Engineer: This site mixes acidic side chains with small hydrophobic ones on a mostly helical surface. How does a binder cover the greasy parts without leaving buried charges unpaired? The target is an HU family DNA-binding protein from Actinomycetota, and the binder is a nanobody, numbered sequentially rather than by an antibody scheme.

Target: MNRKELVQAIALRADVSQSDVDDVLHALADVVTASVVANDTVTIQGFVKFEQTQRQARTGRNPQTGAEMRIPAQAAVKVSALAGLKNAVKG

Starting nanobody: QVQLVESGGGLVQAGGSLRLSCAASGIPVSIHSMAWYRQDPGKQRALVARIYILGYIKYDDSVKGRFTISRDNAKNTVHLQMNSLKPEDTAVYYCNAIDVVKRLEYWGQGTQVTVSS

Analyst: All structures and binding effects here are computed rather than measured, and may be mistaken. Initially, the binder's CDR2 lies along target residues Asp23 to Ala34, while CDR3 meets Val31, Ala34 and Ala38.

Engineer: Is mutating the binder's Tyr52 to Leu, Tyr56 to Pro and Val101 to Ile predicted to be neutral for binding?

Analyst: No, it's very detrimental. Both CDR2 tyrosines originally rest on target His26, and CDR3's Val101 on Ala34 and Ala38. No reliable pose emerges, perhaps because both rings are gone.

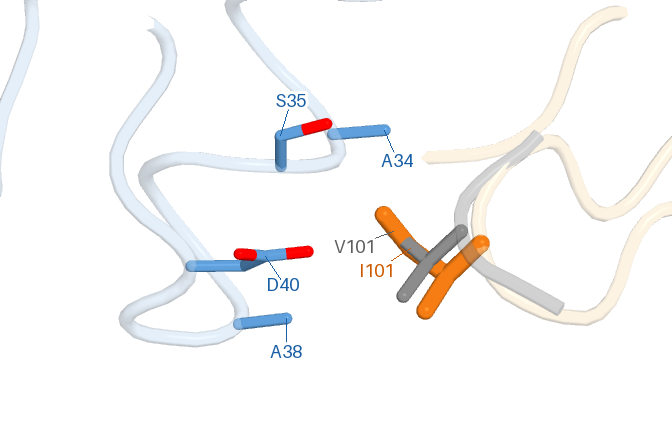
Val101 to Ile near Ala34 and Ala38, with the old side chain gray, the new orange and target residues blue. Each close-up shows one of several predicted models, with close polar atoms joined by dashes; the description keeps to bonds found in a majority of the models.

Engineer: Is the variant with Leu54 to Phe, Tyr56 to His and Val100 to Tyr a stronger predicted binder?

Analyst: No, it binds about as well, so the start stays. In CDR2, Phe54 settles against target Ala29 and Thr33, which leucine only grazes, and His56 hydrogen-bonds to target His26. CDR3's Tyr100 adds target Asp30 to its Val31 contact. However, binder Ile53 and Val101 both lose Ala34, possibly cancelling those gains.

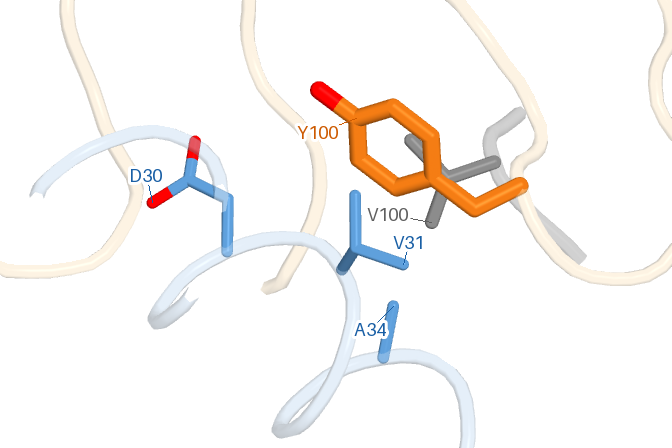
Val100 to Tyr beside target Asp30, Val31 and Ala34.

Engineer: True or false: Ile53 to Pro, Tyr56 to Gln and Val101 to Gly change predicted binding very little.

Analyst: False; it deteriorates sharply, leaving no dependable pose. Ile53's backbone hydrogen-bonds to target Asp30, and proline has no amide hydrogen to donate. Glycine also removes the side chain covering Ala34 and Ala38.

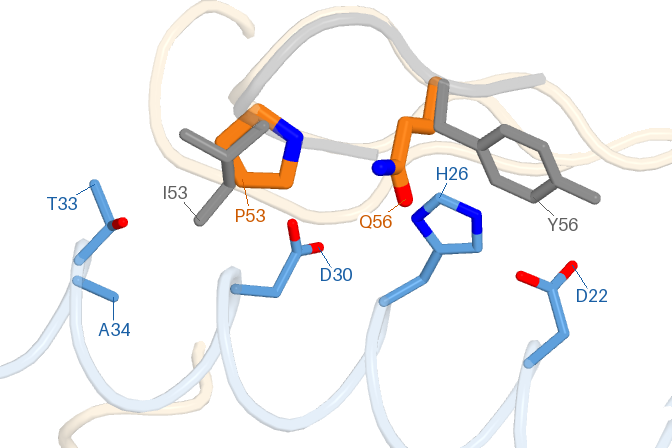
Ile53 to Pro and Tyr56 to Gln, overlaid on the earlier pose, near target His26 and Asp30.

Engineer: Are Tyr52 to Ser, Ile53 to Leu and Lys58 to Asn neutral together?

Analyst: No, they're predicted to be highly detrimental. The pose is uncertain, but serine cannot span target His26 and Asp30 like tyrosine, and uncharged asparagine cannot replace the salt bridge from CDR2's Lys58 to target Asp23.

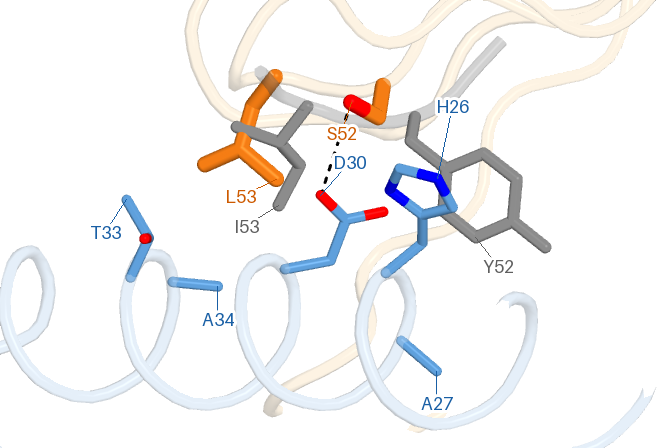
Ile53 to Leu and Tyr52 to Ser near target His26, Asp30 and Thr33.

Engineer: Do Ile31 to Thr, Tyr52 to Lys and Tyr56 to Leu make a stronger binder?

Analyst: No, a much weaker one in the model, with no convincing placement. CDR1's Ile31 only brushes target Ala34 and Val37, so losing both rings at His26 seems the likelier cause.

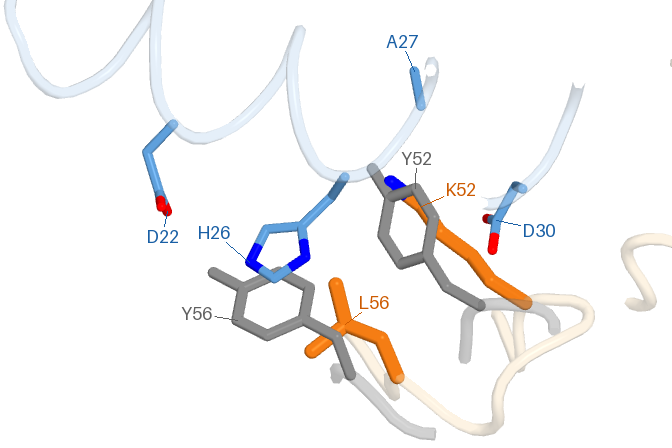
Tyr52 to Lys and Tyr56 to Leu around target His26 and Asp30.

Engineer: True or false: Ile31 to Leu, Ser33 to Gly and Val100 to Tyr hardly alter predicted binding.

Analyst: False; it improves greatly, making this the best design so far. Leu31 now sits against target Val37. Where valine reaches only Val31, Tyr100 also covers Asp30 and Ala34 and hydrogen-bonds to Asp30, suiting a half-polar patch. CDR1's Gly33, like serine, scarcely meets Asp30. Tyrosine brings no net gain in its earlier combination, so its neighbors may matter.

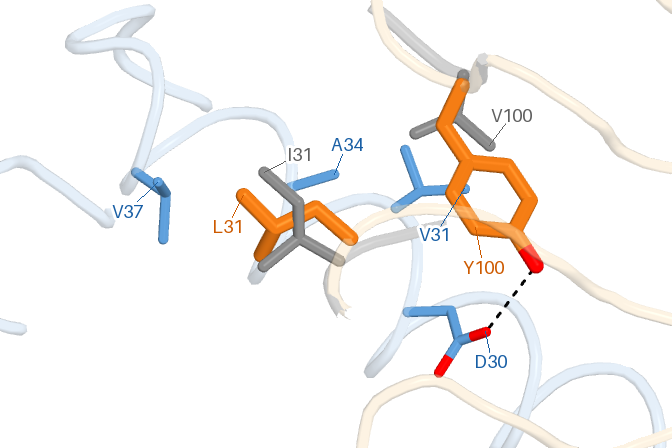
Val100 to Tyr and Ile31 to Leu with target Asp30, Val31, Ala34 and Val37.

Engineer: Building on that, are Leu54 to Asp, Tyr100 to Leu and Val101 to Leu neutral?

Analyst: No, the predicted harm is large, and no pose is trustworthy. Leucine cannot supply Tyr100's hydrogen bond, and Asp54 would bring negative charge near target Asp30.

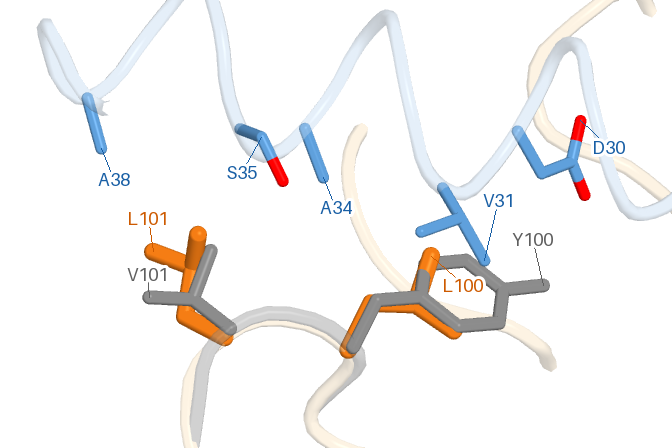
Tyr100 to Leu and Val101 to Leu near target Asp30, Val31 and Ala34.

Engineer: Is the Leu31 to Ile, Tyr52 to Ala and Tyr56 to Gly variant stronger?

Analyst: No, it's predicted to be far weaker and finds no clear pose. Alanine and glycine would leave target His26 largely uncovered, and the Val37 contact may suffer too.

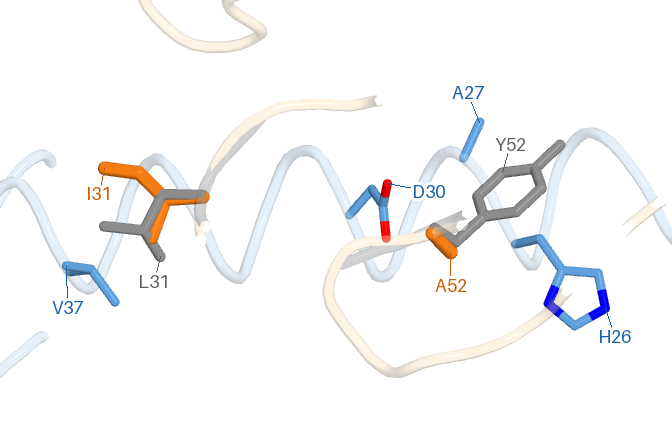
Tyr52 to Ala and Leu31 to Ile, superimposed on the earlier pose, near target His26, Asp30 and Val37.

Engineer: True or false: Leu31 to Ile, Tyr100 to Val and Leu104 to Val leave predicted binding much the same.

Analyst: False; it falls steeply. Ile31 merely skims target Val37 and Ala34, and Val100 keeps only Val31. CDR3 position 104 makes no lasting contact either way. Gly33 remains, suggesting that it alone cannot account for the earlier gain.

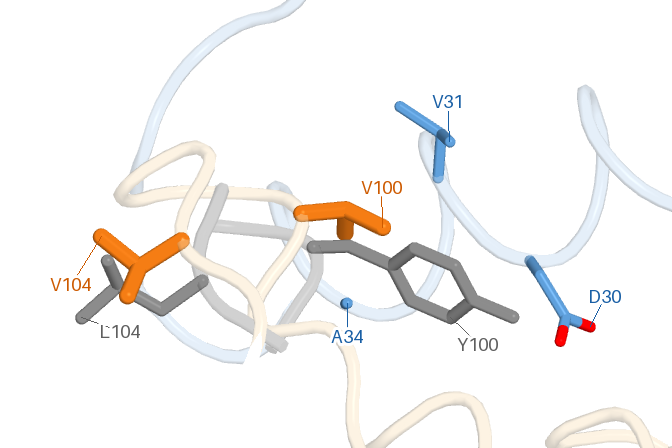
Tyr100 to Val and Leu104 to Val, with target Asp30, Val31 and Ala34.

Engineer: Is combining Tyr52 to Ser, Ile53 to Pro and Val101 to Trp neutral?

Analyst: No, it's computed to be very detrimental. Trp101 extends from target Ala34 to Ser35, Ala38 and Asp40, hydrogen-bonding to the last, and Ser52 bonds to Asp30. But position 52 loses His26, both Pro53 and Tyr100 lack the earlier bonds to Asp30, and Tyr100 leaves Ala34. New peripheral contacts apparently cannot repay central losses.

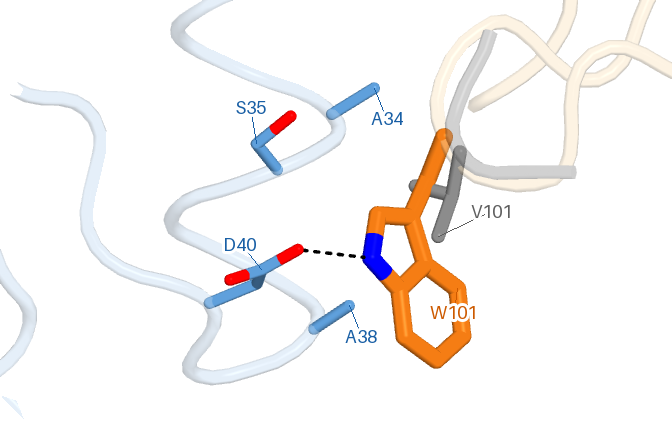
Val101 to Trp beside target Ala34, Ser35, Ala38 and Asp40.

Engineer: Do Tyr52 to Asn, Tyr56 to Lys and Lys58 to Gly strengthen binding?

Analyst: No, predicted binding is far weaker, without a credible pose. The rings on target His26 and the salt bridge to Asp23 are removed, and lysine at 56 seemingly cannot compensate.

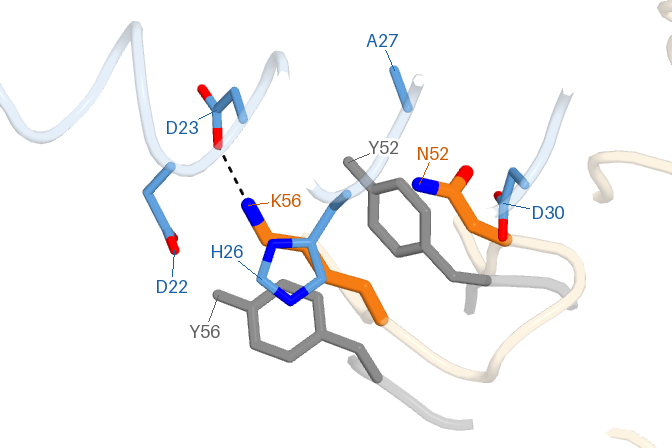
Tyr52 to Asn and Tyr56 to Lys near target Asp22, Asp23 and His26.

Engineer: True or false: Gly33 to Ile, Tyr52 to Ile and Ile53 to Thr have little predicted effect.

Analyst: False; binding deteriorates badly, and the pose is unresolved. All three positions lie near target Asp30, so added bulk at 33 or reshaped packing at 52 and 53 could be responsible.

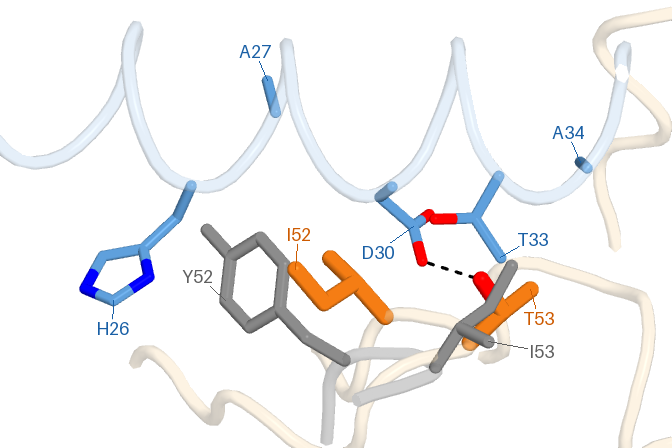
Tyr52 to Ile and Ile53 to Thr near target His26, Asp30 and Thr33.

Engineer: Are Leu54 to Phe, Tyr56 to His and Glu105 to Gln neutral?

Analyst: No, they're predicted to be beneficial, and this becomes the best design so far. Phe54's broad ring again covers target Ala29 and Thr33, and His56 adds a hydrogen bond while still packing against His26. Binder Tyr52 gains Ala27, and Ile53 gains Thr33. CDR3's Gln105, like glutamate, makes no steady contact, though shedding negative charge might help near an acidic site.

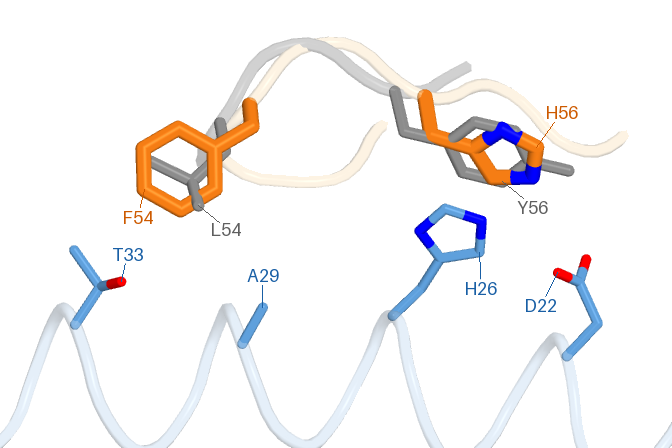
Leu54 to Phe and Tyr56 to His with target His26, Ala29 and Thr33.

Engineer: From there, is the Leu31 to Met, His56 to Asn and Lys58 to Tyr variant stronger?

Analyst: No, it's a weaker predicted binder. Met31 adds target Thr33 and Ala34 to Val37, and Asn56 preserves the His26 contacts. But Tyr58 gives up lysine's salt bridge to Asp23 and hydrogen bond to Ser19, plausibly the main cost, while binder Ile53 loses Thr33.

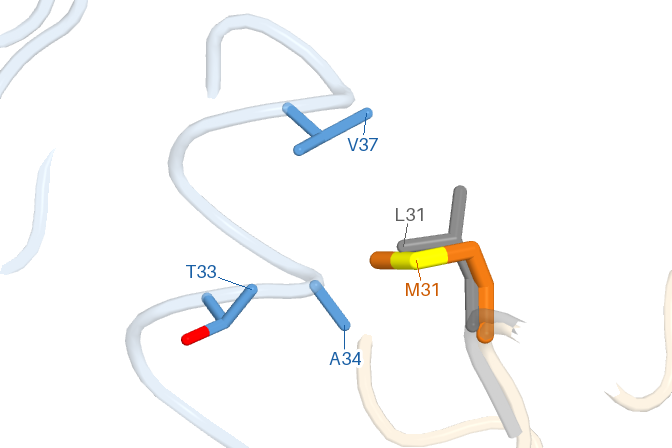
Leu31 to Met beside target Thr33, Ala34 and Val37.

Engineer: True or false: Leu31 to Ser, Phe54 to Asp and Tyr100 to Phe barely shift predicted binding.

Analyst: False; it drops heavily, with no reliable pose. Phenylalanine lacks the hydroxyl for target Asp30, while serine and aspartate remove hydrophobic cover from Val37 and Ala29. Their effects cannot be separated.

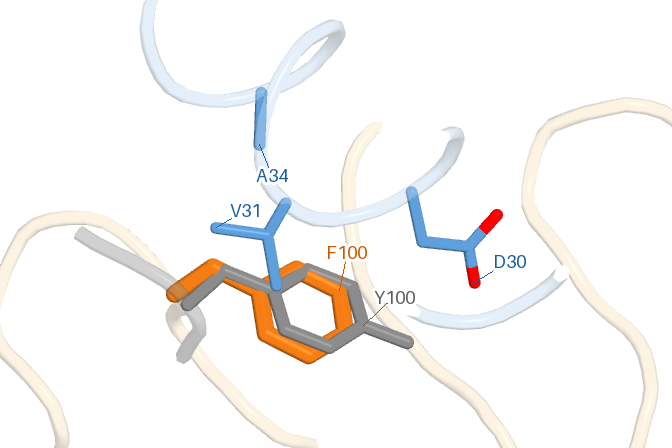
Tyr100 to Phe near target Asp30, Val31 and Ala34.

Engineer: Are Gly33 to Lys, Phe54 to Gln and Val101 to Phe neutral?

Analyst: No, they're strongly detrimental in the prediction, and placement is uncertain. Lysine might pair with target Asp30 but may not fit, glutamine removes the ring on Ala29 and Thr33, and phenylalanine could crowd Ala34.

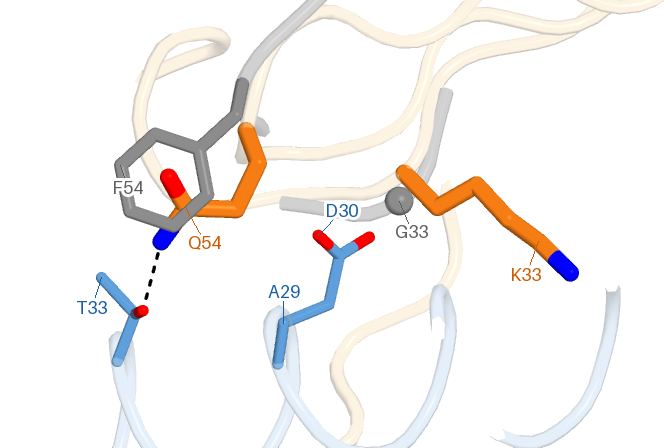
Phe54 to Gln and Gly33 to Lys near target Ala29, Asp30 and Thr33.

Engineer: Which design is best overall?

Analyst: The one carrying Leu31, Gly33, Phe54, His56, Tyr100 and Gln105. It is predicted to bind far better than the start, with moderate confidence in its interface.

Final nanobody: QVQLVESGGGLVQAGGSLRLSCAASGIPVSLHGMAWYRQDPGKQRALVARIYIFGHIKYDDSVKGRFTISRDNAKNTVHLQMNSLKPEDTAVYYCNAIDYVKRLQYWGQGTQVTVSS

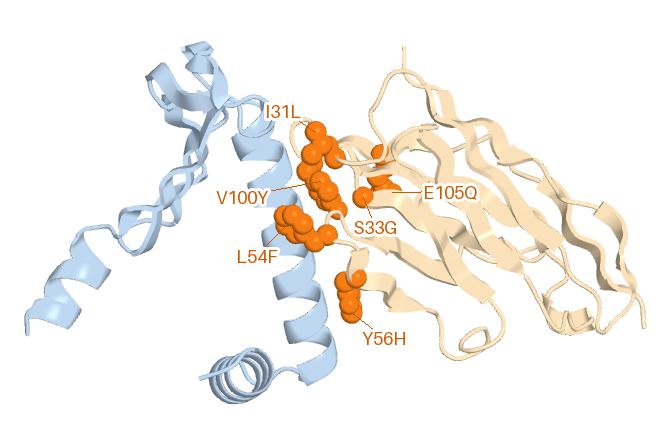
The final complex, with the target pale blue, the binder pale orange and side chains differing from the start as orange spheres.

Engineer: What does this target want from a binder?

Analyst: The predictions favor hydrogen bonds to target Asp30 from the binder's Ile53 backbone and Tyr100, surrounded by hydrophobic packing: Leu31 on Val37, Phe54 on Ala29 and Thr33, and compact Val101 on Ala34. They favor Tyr52 and a polar ring at 56 against target His26, and positively charged Lys58 facing Asp23. They disfavor replacing Tyr52 or Lys58, proline at 53, aspartate at 54 and bulk at 33, although each appears only alongside other mutations.